# A nanobody at the surface of LYR motif-containing protein 9

Target, LYR motif-containing protein 9: MAPLPGAELVRRPLQLYRYLLRCCRQLPTKGVQEHYRHAVRQSFRVHSDEDNPERIQQIIKRAIEDADWIMNKYKKQN

Starting binder, a nanobody (VHH): QVQLVESGGGLVQAGGSLRLSCAASGSISSSIRMGWYRQAPGKQRELVAAIPIGDSIKYADSVKGRFTLSRDNAKNTVYLQMNSLKPEDTAVYYCNVDSDGDYWGQGTQVTVSS

The two are predicted to dock like this:
Amino acid sequence: MAPLPGAELVRRPLQLYRYLLRCCRQLPTKGVQEHYRHAVRQSFRVHSDEDNPERIQQIIKRAIEDADWIMNKYKKQN
Amino acid sequence: QVQLVESGGGLVQAGGSLRLSCAASGSISSSIRMGWYRQAPGKQRELVAAIPIGDSIKYADSVKGRFTLSRDNAKNTVYLQMNSLKPEDTAVYYCNVDSDGDYWGQGTQVTVSS
């Protein structure tokens, strides 16, 4: 399943943050949306001091792949 | 700084089972991505199983239904239960933690004979 539109344009941490929050809004219930919104915020705190460009791109790539997988997981609940 | 120690690898006959462990030197939590990867000789490292943030567990298609990933936060340990092993599961298995850095274990060999 393809990610949400605009995933290919995500290159920087703030763009990733906004993209992941947009993904959260597509989840099927408010409880699930809040669970993942909280997880996204905490993950950004964990990575907050990262300044290595290659590591930042690795984090972005993993996050987009995981988000696509998570959204597919919940697609059948609508 | 996180140090990871894998254990539980070895030689097993096809159809057998192994349980891999990955003990972390620091606290692990639901806000930290963790997983297991493997690399067979002459092949690229591939994801086997991961816990993305939010605690869902994803598996590579080739291991679904046979492998089970679990976490014991009290012991700072991640486990990979591998059942119904096949010769194509033969590889070095690496634990990975993606926290304030990208941490990898040194690898544990799993060999499945026919």
């Amino acid at each position: 399943m393809a990610p949400l539109p605009g995933a290919e344009l995500v290159r920087r941490p703030l763009q990733l943050y906004r993209y992941l929050l947009r993904c959260c809004r597509q989840l099927p219930t408010k409880g699930v949306q809040e669970h993942y919104r909280h997880a996204v915020r905490q993950s950004f705190r964990v990575h907050s001091d990262e300044d290595n460009p290659e590591r930042i791109q690795q984090i972005i790539k993993r996050a987009i792949e995981d988000a696509d997988w998570i959204m597919n997981k919940y697609k059948k609940q609508n | 700084q996180v140090q990871l120690v894998e254990s539980g690898g070895g030689l097993v006959q096809a159809g057998g089972s192994l349980r891999l462990s990955c003990a972390a030197s620091g606290s692990i939590s639901s806000s930290i991505r963790m997983g297991w990867y493997r690399q067979a000789p002459g092949k690229q490292r591939e994801l086997v199983a991961a816990i993305p943030i939010g605690d869902s567990i994803k598996y590579a298609d080739s291991v679904k239904g046979r492998f089970t990933l679990s976490r014991d936060n009290a012991k700072n340990t991640v486990y990979l239960q591998m059942n119904s092993l096949k010769p194509e599961d033969t590889a070095v298995y690496y634990c990975n933690v993606d926290s304030d850095g990208d941490y990898w274990g040194q690898g544990t060999q799993v060999t499945v004979s026919s």

The site is mostly helical. The binder's CDR3 loop faces a basic patch around target Arg55 and Arg62, while CDR2 meets target Ala39, Val40, Trp69 and the acidic Asp66. CDR1 reaches target Gln42, Arg62 and Asp66. Numbering is sequential along each chain and follows no antibody scheme.

The structures and binding effects described here, however plausible, are computed and have not been measured. Each variant mutates the current lead, initially the starting binder, and is compared with it.

## The CDR loops and the target's charged residues

What do valine in place of Ser56 and glutamate in place of Asp102 do to binding?

They greatly weaken predicted binding, and no reliable complex emerges. Valine lacks the hydroxyl that Ser56 uses to hydrogen-bond with target Tyr36 and Lys73. Glutamate keeps the charge of Asp102, but may be too long for the same bonds to target Gln58 and Arg62.

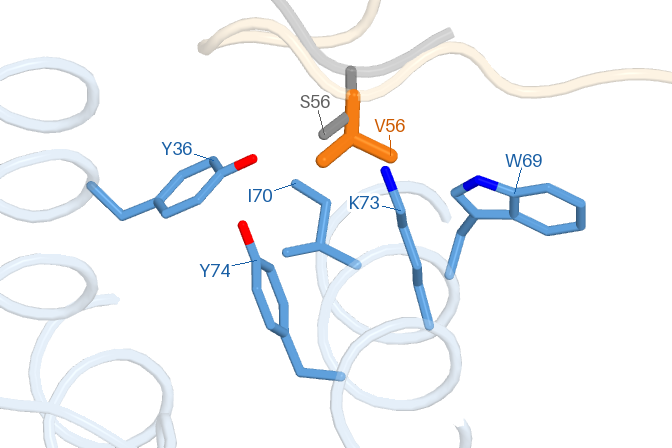
Valine (orange, new) in place of Ser56 (gray, old), with target residues including Tyr36, Trp69 and Lys73 in blue. Each close-up shows one of several predicted models, with close polar atoms joined by dashes; the description keeps to bonds found in a majority of the models.

Is the variant with tyrosine in place of Pro52, leucine in place of Asp98 and lysine in place of Ser99 better, worse or tied?

Far worse in the prediction, with no dependable placement. Leucine cannot form the salt bridges of Asp98 to target Arg55 and Arg62, and lysine adds positive charge near them. Tyrosine may also crowd target Asp66, where the proline rests.

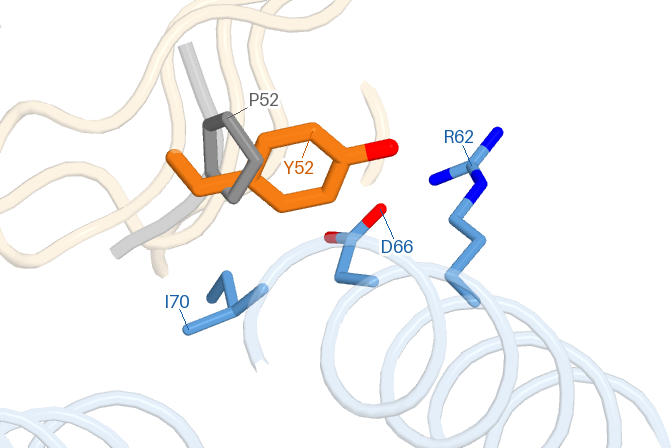
Tyrosine in place of Pro52, laid onto the current lead's pose beside target Arg62, Asp66 and Ile70.

Do valine in place of Ile53, asparagine in place of Lys58 and leucine in place of Asp98 help or harm?

They harm predicted binding severely, leaving the pose uncertain. Valine trims a side chain lying against target Ala39, Val40 and Ser43. The likelier cost is the missing charges, since Lys58 pairs with target Asp66 and Asp98 with the basic patch.

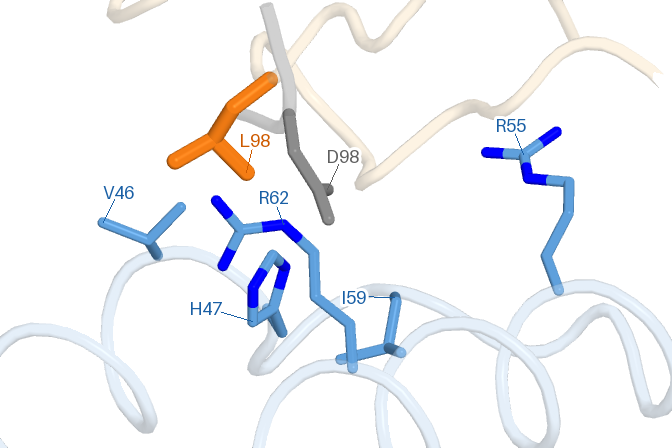
Leucine in place of Asp98, with target His47, Arg55 and Arg62.

How does binding respond to asparagine in place of Ser31 and lysine in place of Arg33?

It is predicted to weaken sharply, and the binder has no clear position. Ser31 touches target Gln42, while Arg33 lies along target Arg62 and pairs with Asp66. Lysine keeps the charge but lacks the flat guanidinium group that may suit this arrangement.

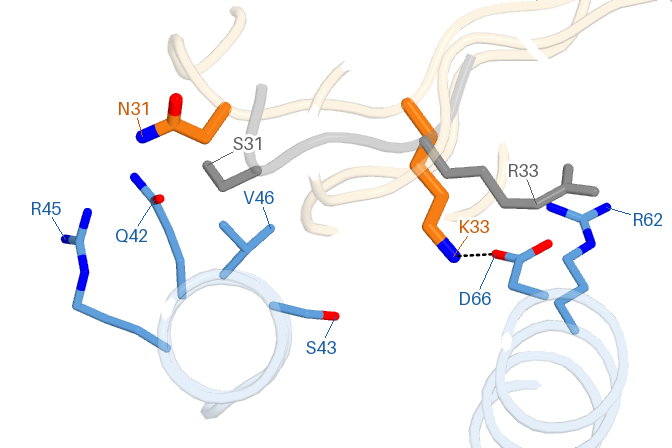
Lysine in place of Arg33 and asparagine in place of Ser31, with target Gln42, Arg62 and Asp66.

Which tag fits tyrosine in place of Pro52 with glutamate in place of Asp102: better, worse or tie?

Worse, by a large computed margin and without a trustworthy pose. A bulky ring beside target Asp66 or a longer acid beside target Arg62 could be responsible. Neither is tested alone.

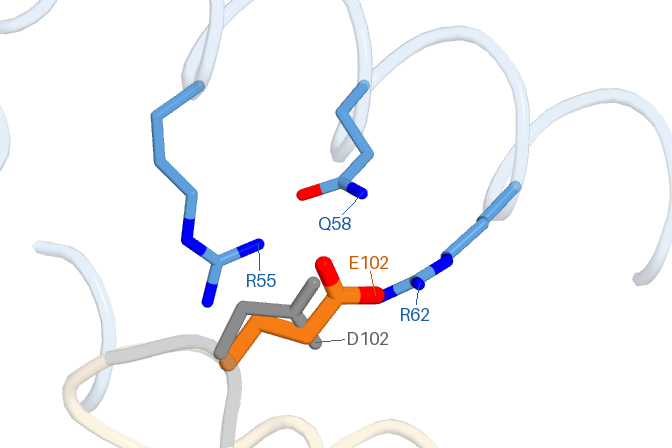
Glutamate in place of Asp102, laid onto the current lead's pose near target Arg55, Gln58 and Arg62.

Is binding helped or harmed by histidine in place of Arg33, threonine in place of Gly54 and asparagine in place of Asp98?

Badly harmed, as modelled, and the complex is unresolved. Histidine is mostly neutral and asparagine is uncharged, so the salt bridges from these positions to target Asp66, Arg55 and Arg62 probably disappear. Threonine may also disturb the backbone hydrogen bond from Gly54 to target His35.

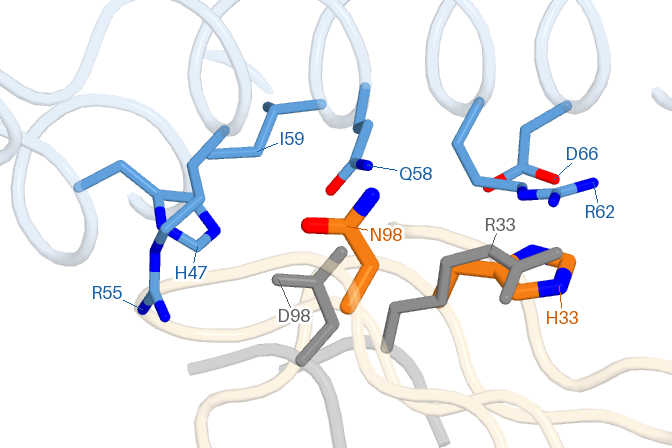
Asparagine in place of Asp98 and histidine in place of Arg33, with target Arg55, Arg62 and Asp66.

What happens with arginine in place of Ile53, tyrosine in place of Asp100 and serine in place of Asp102?

Predicted binding falls steeply, with no credible arrangement. Arginine brings charge to the nonpolar target residues Ala39 and Val40, and serine gives up a salt bridge to target Arg62. Asp100 only grazes target Val46 and Glu50, though its loss further reduces the negative charge of CDR3.

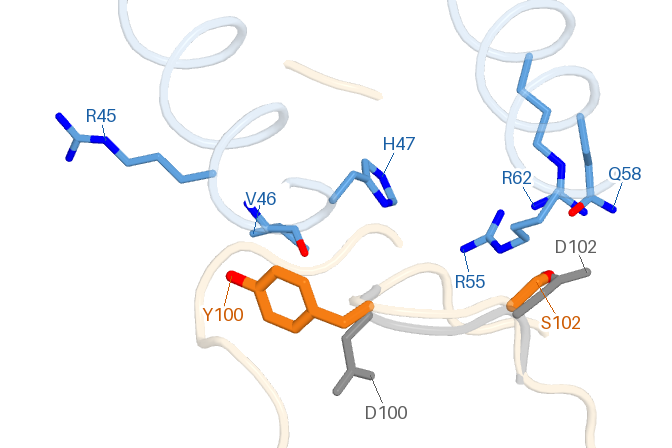
Tyrosine in place of Asp100 and serine in place of Asp102, laid onto the current lead's pose near target Val46, Gln58 and Arg62.

## Loop backbones and the surface around target Trp69

Do proline in place of Gly54, glycine in place of Asp98 and alanine in place of Gly101 make the binder better, worse or no different?

Much worse, by prediction, and its position is in doubt. The backbones of Gly54 and Gly101 hydrogen-bond to target His35 and Arg55 respectively, perhaps using shapes that other residues adopt less easily. The salt bridges of Asp98 also become impossible.

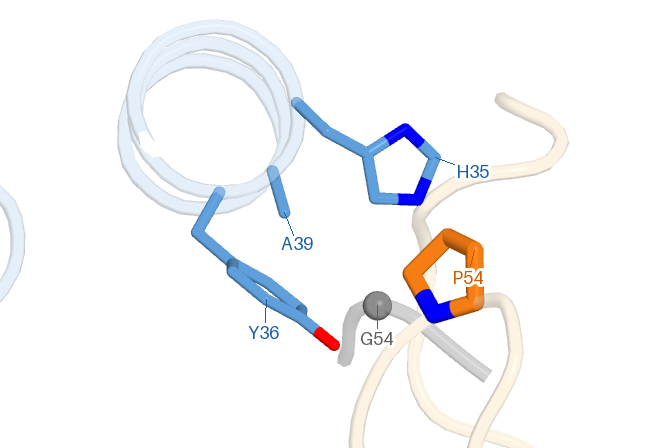
Proline in place of Gly54, with target His35, Tyr36 and Ala39.

Does it help or harm to put isoleucine in place of Pro52, arginine in place of Lys58 and leucine in place of Ser99?

It helps predicted binding greatly, and this variant becomes the current lead. Proline contacts only target Asp66, whereas Ile52 also reaches Trp69 and Ile70, plausibly burying more nonpolar surface. Arg58 keeps the salt bridge to target Asp66 and the contact with Trp69. Leu99 loses the backbone hydrogen bonds to target His47 and Arg55.

Elsewhere, binder Ile32 settles against target Ser43 and His47, and binder Asp98 hydrogen-bonds to that histidine. Binder Ser31, Ile53 and Ser56 lose their packing against target Gln42, Ser43 and Trp69 respectively. Ile52 is an attractive explanation, but the mutations cannot be credited separately.

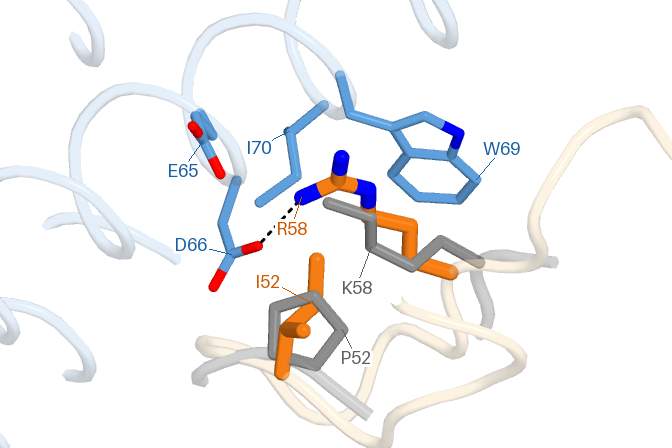
Arginine in place of Lys58 and isoleucine in place of Pro52, with target Glu65, Asp66, Trp69 and Ile70.

What do arginine in place of Gly54, phenylalanine in place of Asp98 and valine in place of Gly101 do to binding?

They weaken it greatly in the prediction, which settles on no pose. Phenylalanine can supply neither the hydrogen bond that Asp98 now makes to target His47 nor its salt bridge to target Arg55. Side chains at the glycine positions may also obstruct the backbone's close approach.

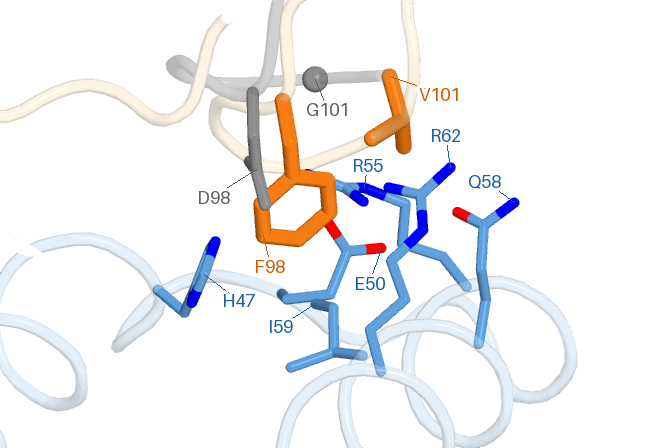
Phenylalanine in place of Asp98 and valine in place of Gly101, laid onto the current lead's pose near target His47, Arg55 and Arg62.

Better, worse or tie for arginine in place of Gly54 with serine in place of Asp102?

Far worse, as computed, with no reliable placement even though binder Asp98 remains. Serine cannot form a salt bridge with target Arg62, and arginine may distort the loop at target His35.

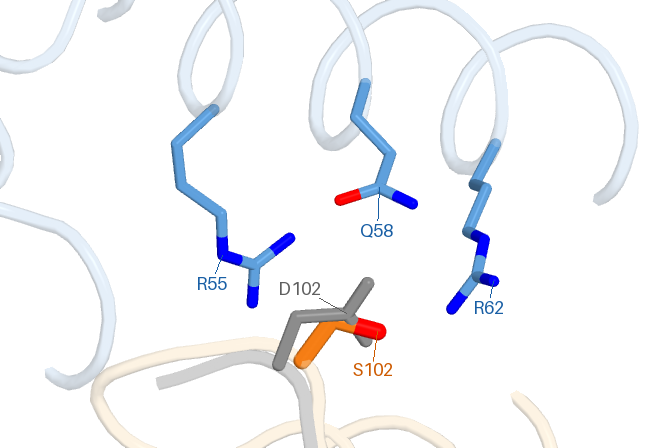
Serine in place of Asp102, with target Arg55, Gln58 and Arg62.

Do aspartate in place of Ile52 and serine in place of Gly101 help or harm?

They do great harm to predicted binding, and no convincing complex forms. Aspartate would put a like charge beside target Asp66 and offer little nonpolar surface to Trp69 and Ile70. Serine may additionally strain the backbone near target Arg55.

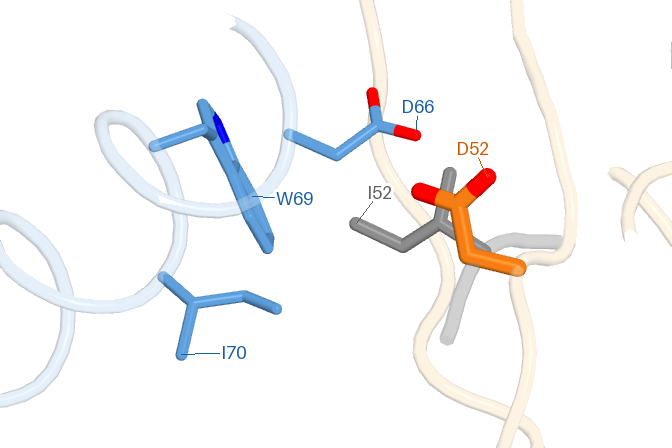
Aspartate in place of Ile52, laid onto the current lead's pose beside target Asp66, Trp69 and Ile70.

How is binding affected by phenylalanine in place of Ile32 and tyrosine in place of Arg58?

It is expected to be much weaker. Phe32 meets target Ser43 and His47 just as isoleucine does. Tyr58 stays against target Trp69 but loses the salt bridge to Asp66, suggesting that packing alone cannot replace a positive charge here.

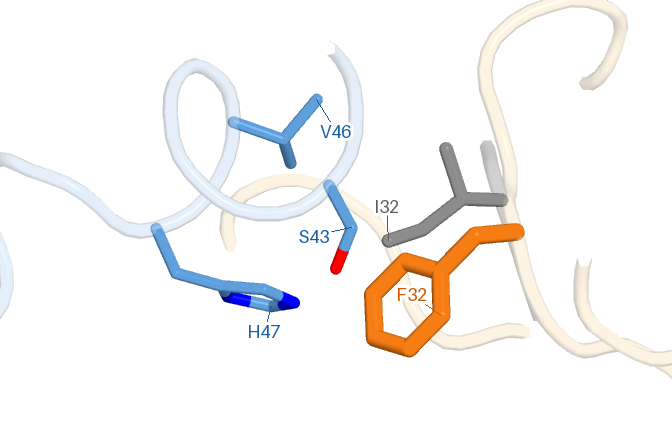
Phenylalanine in place of Ile32, with target Ser43, Val46 and His47.

Is asparagine in place of Ile52 with tyrosine in place of Asp98 better, worse or a tie?

Much worse by prediction, with the binder's orientation uncertain. Polar asparagine is probably a poor partner for target Trp69 and Ile70, and tyrosine removes the charge that pairs with target Arg55.

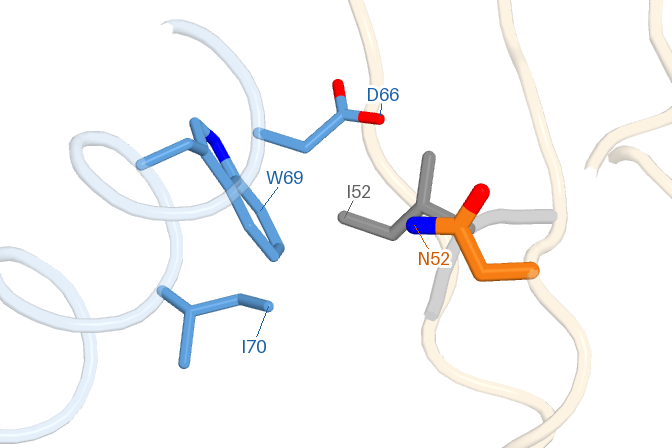
Asparagine in place of Ile52, laid onto the current lead's pose beside target Asp66, Trp69 and Ile70.

## The basic patch and the helix bearing target Ala39

Is binding helped or harmed by valine in place of Ile53 and arginine in place of Leu99?

Helped, according to the prediction, and this variant becomes the current lead. Val53 keeps the contacts with target Ala39 and Val40. Arg99 restores the backbone hydrogen bonds to target His47 and Arg55, and binder Asp98 trades its bond to His47 for a renewed salt bridge with target Arg62. Binder Ile32 leaves target Ser43 and His47.

Serine makes the same backbone bonds at position 99, so any benefit there may come from loop shape more than charge. Valine's earlier poor showing may reflect the mutations that accompany it in that variant.

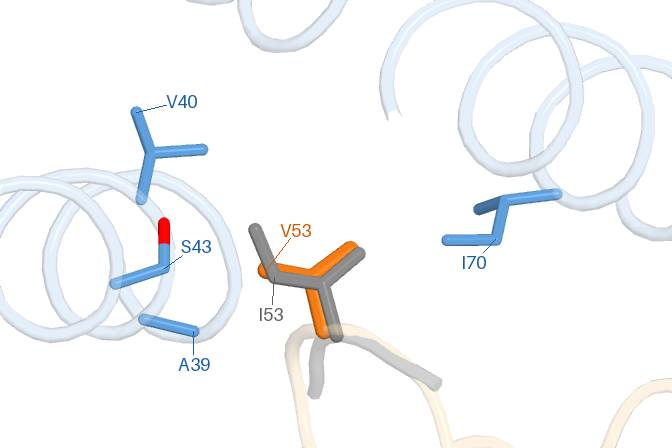
Valine in place of Ile53, with target Ala39, Val40 and Ser43.

What do tyrosine in place of Ile52, arginine in place of Asp98 and glutamate in place of Asp102 do to binding?

They weaken predicted binding sharply, and the binder shifts. Tyr52 keeps isoleucine's partners and adds a hydrogen bond to target Asp66. Arg98 abandons target Arg55 and Arg62 for Ala63 and Asp66, while Glu102 holds target Arg62 but loses Arg55 and Gln58.

Binder Val53 and Gly54 let go of target Ala39, Val40 and His35 as binder Ser30 and Ile32 move onto that helix. Repulsion from the basic patch may drive the shift, and the new contacts apparently do not compensate.

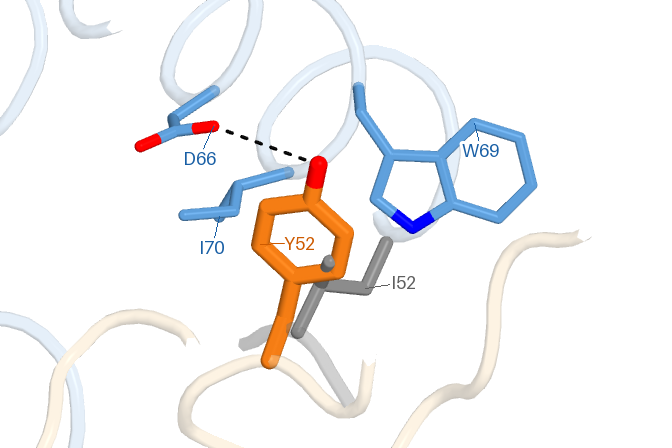
Tyrosine in place of Ile52, with the old binder laid onto the new pose beside target Asp66, Trp69 and Ile70.

Which describes threonine in place of Ser31 with leucine in place of Gly101: better, worse or tie?

Worse, by a wide predicted margin. Leu101 lies against target Arg55, Gln58 and Ile59, but target Arg55 loses its bonds to binder positions 98, 99 and 101. Binder Arg99 also releases target His47, and Thr31 only brushes target Gln42 and Val46.

Binder Ile32 gains contact with target Val46, as do binder Tyr37 and Asn96 with target Arg62. Even so, leucine's bulk seems to displace more valuable polar contacts.

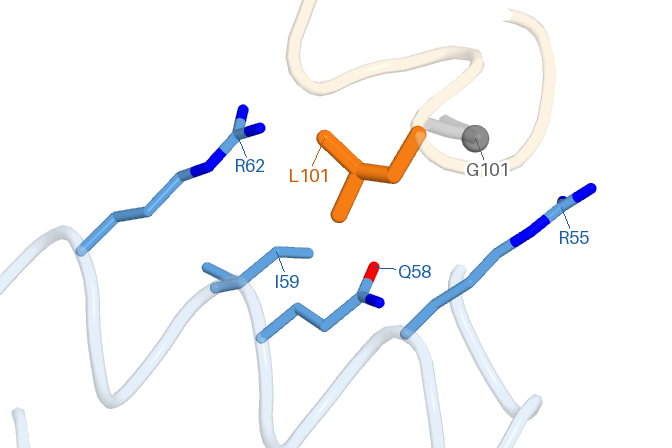
Leucine in place of Gly101, with the old binder laid onto the new pose near target Arg55, Gln58 and Ile59.

Do histidine in place of Arg33, leucine in place of Ser56 and arginine in place of Ile57 help or harm?

They harm modelled binding heavily, leaving no dependable structure. Histidine probably loses the salt bridge to target Asp66, and leucine's side chain cannot hydrogen-bond to target Tyr36. Ile57 scarcely reaches target Trp69, so its contacts explain little.

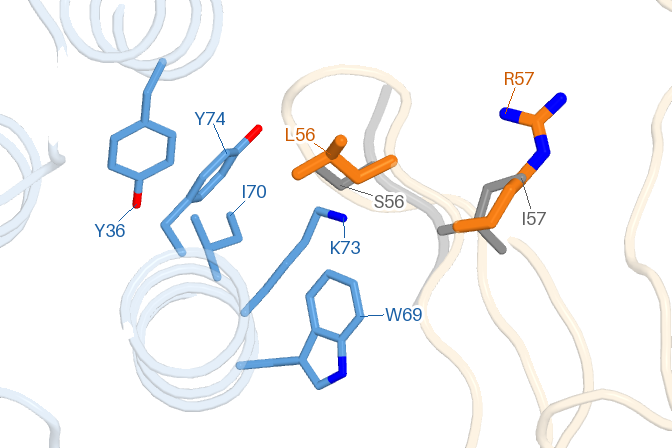
Leucine in place of Ser56 and arginine in place of Ile57, with target Tyr36, Trp69 and Lys73.

What becomes of binding with leucine in place of Arg33 and tyrosine in place of Asp102?

It is predicted to be far weaker, with no clear pose. Leucine removes a like charge beside target Arg62, but any relief is presumably outweighed by losing the salt bridges from Arg33 to target Asp66 and from Asp102 to target Arg62.

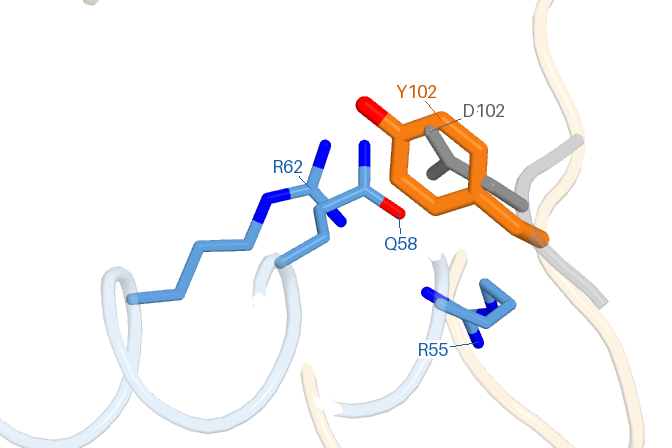
Tyrosine in place of Asp102, laid onto the current lead's pose near target Arg55, Gln58 and Arg62.

## The whole interface

The best design overall carries isoleucine in place of Pro52, valine in place of Ile53, arginine in place of Lys58 and arginine in place of Ser99. It is predicted to bind far better than the starting nanobody, with a confidently modelled interface.

Final sequence: QVQLVESGGGLVQAGGSLRLSCAASGSISSSIRMGWYRQAPGKQRELVAAIIVGDSIRYADSVKGRFTLSRDNAKNTVYLQMNSLKPEDTAVYYCNVDRDGDYWGQGTQVTVSS

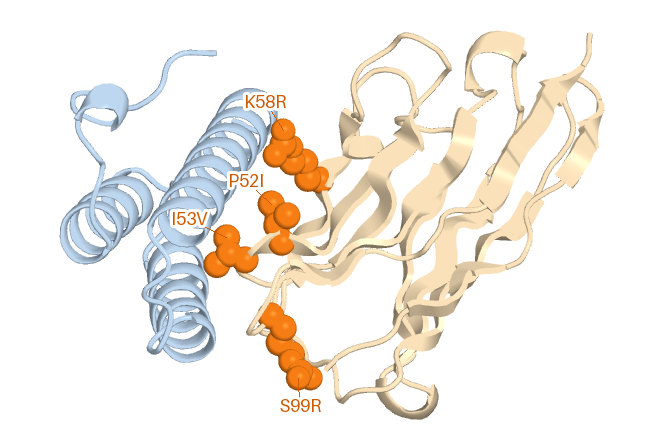
The final complex, with the target pale blue, the binder pale orange and side chains that differ from the start as orange spheres.

Every variant combines mutations, so preferences at single positions are inferences. Chiefly, the predictions favor matched charges: aspartates at binder positions 98 and 102 against the patch formed by target Arg55 and Arg62, and arginines at 33 and 58 against target Asp66. In the final model, binder Arg58 also pairs with target Glu65.

They also favor branched nonpolar side chains in CDR2, with isoleucine at 52 against target Trp69 and Ile70, and valine or isoleucine at 53 against target Ala39 and Val40. Binder Ser56 supplies a hydrogen bond to target Tyr36. Glycines at 54 and 101 and arginine at 99 suit the backbone bonds to target His35, Arg55 and His47.

The predictions disfavor neutralizing, reversing or lengthening the acids at 98 and 102, replacing Arg33, and removing the positive charge at 58. They likewise argue against polar side chains or tyrosine at 52 and added bulk at either glycine. Extra packing appears useful only while the main charge pairings survive.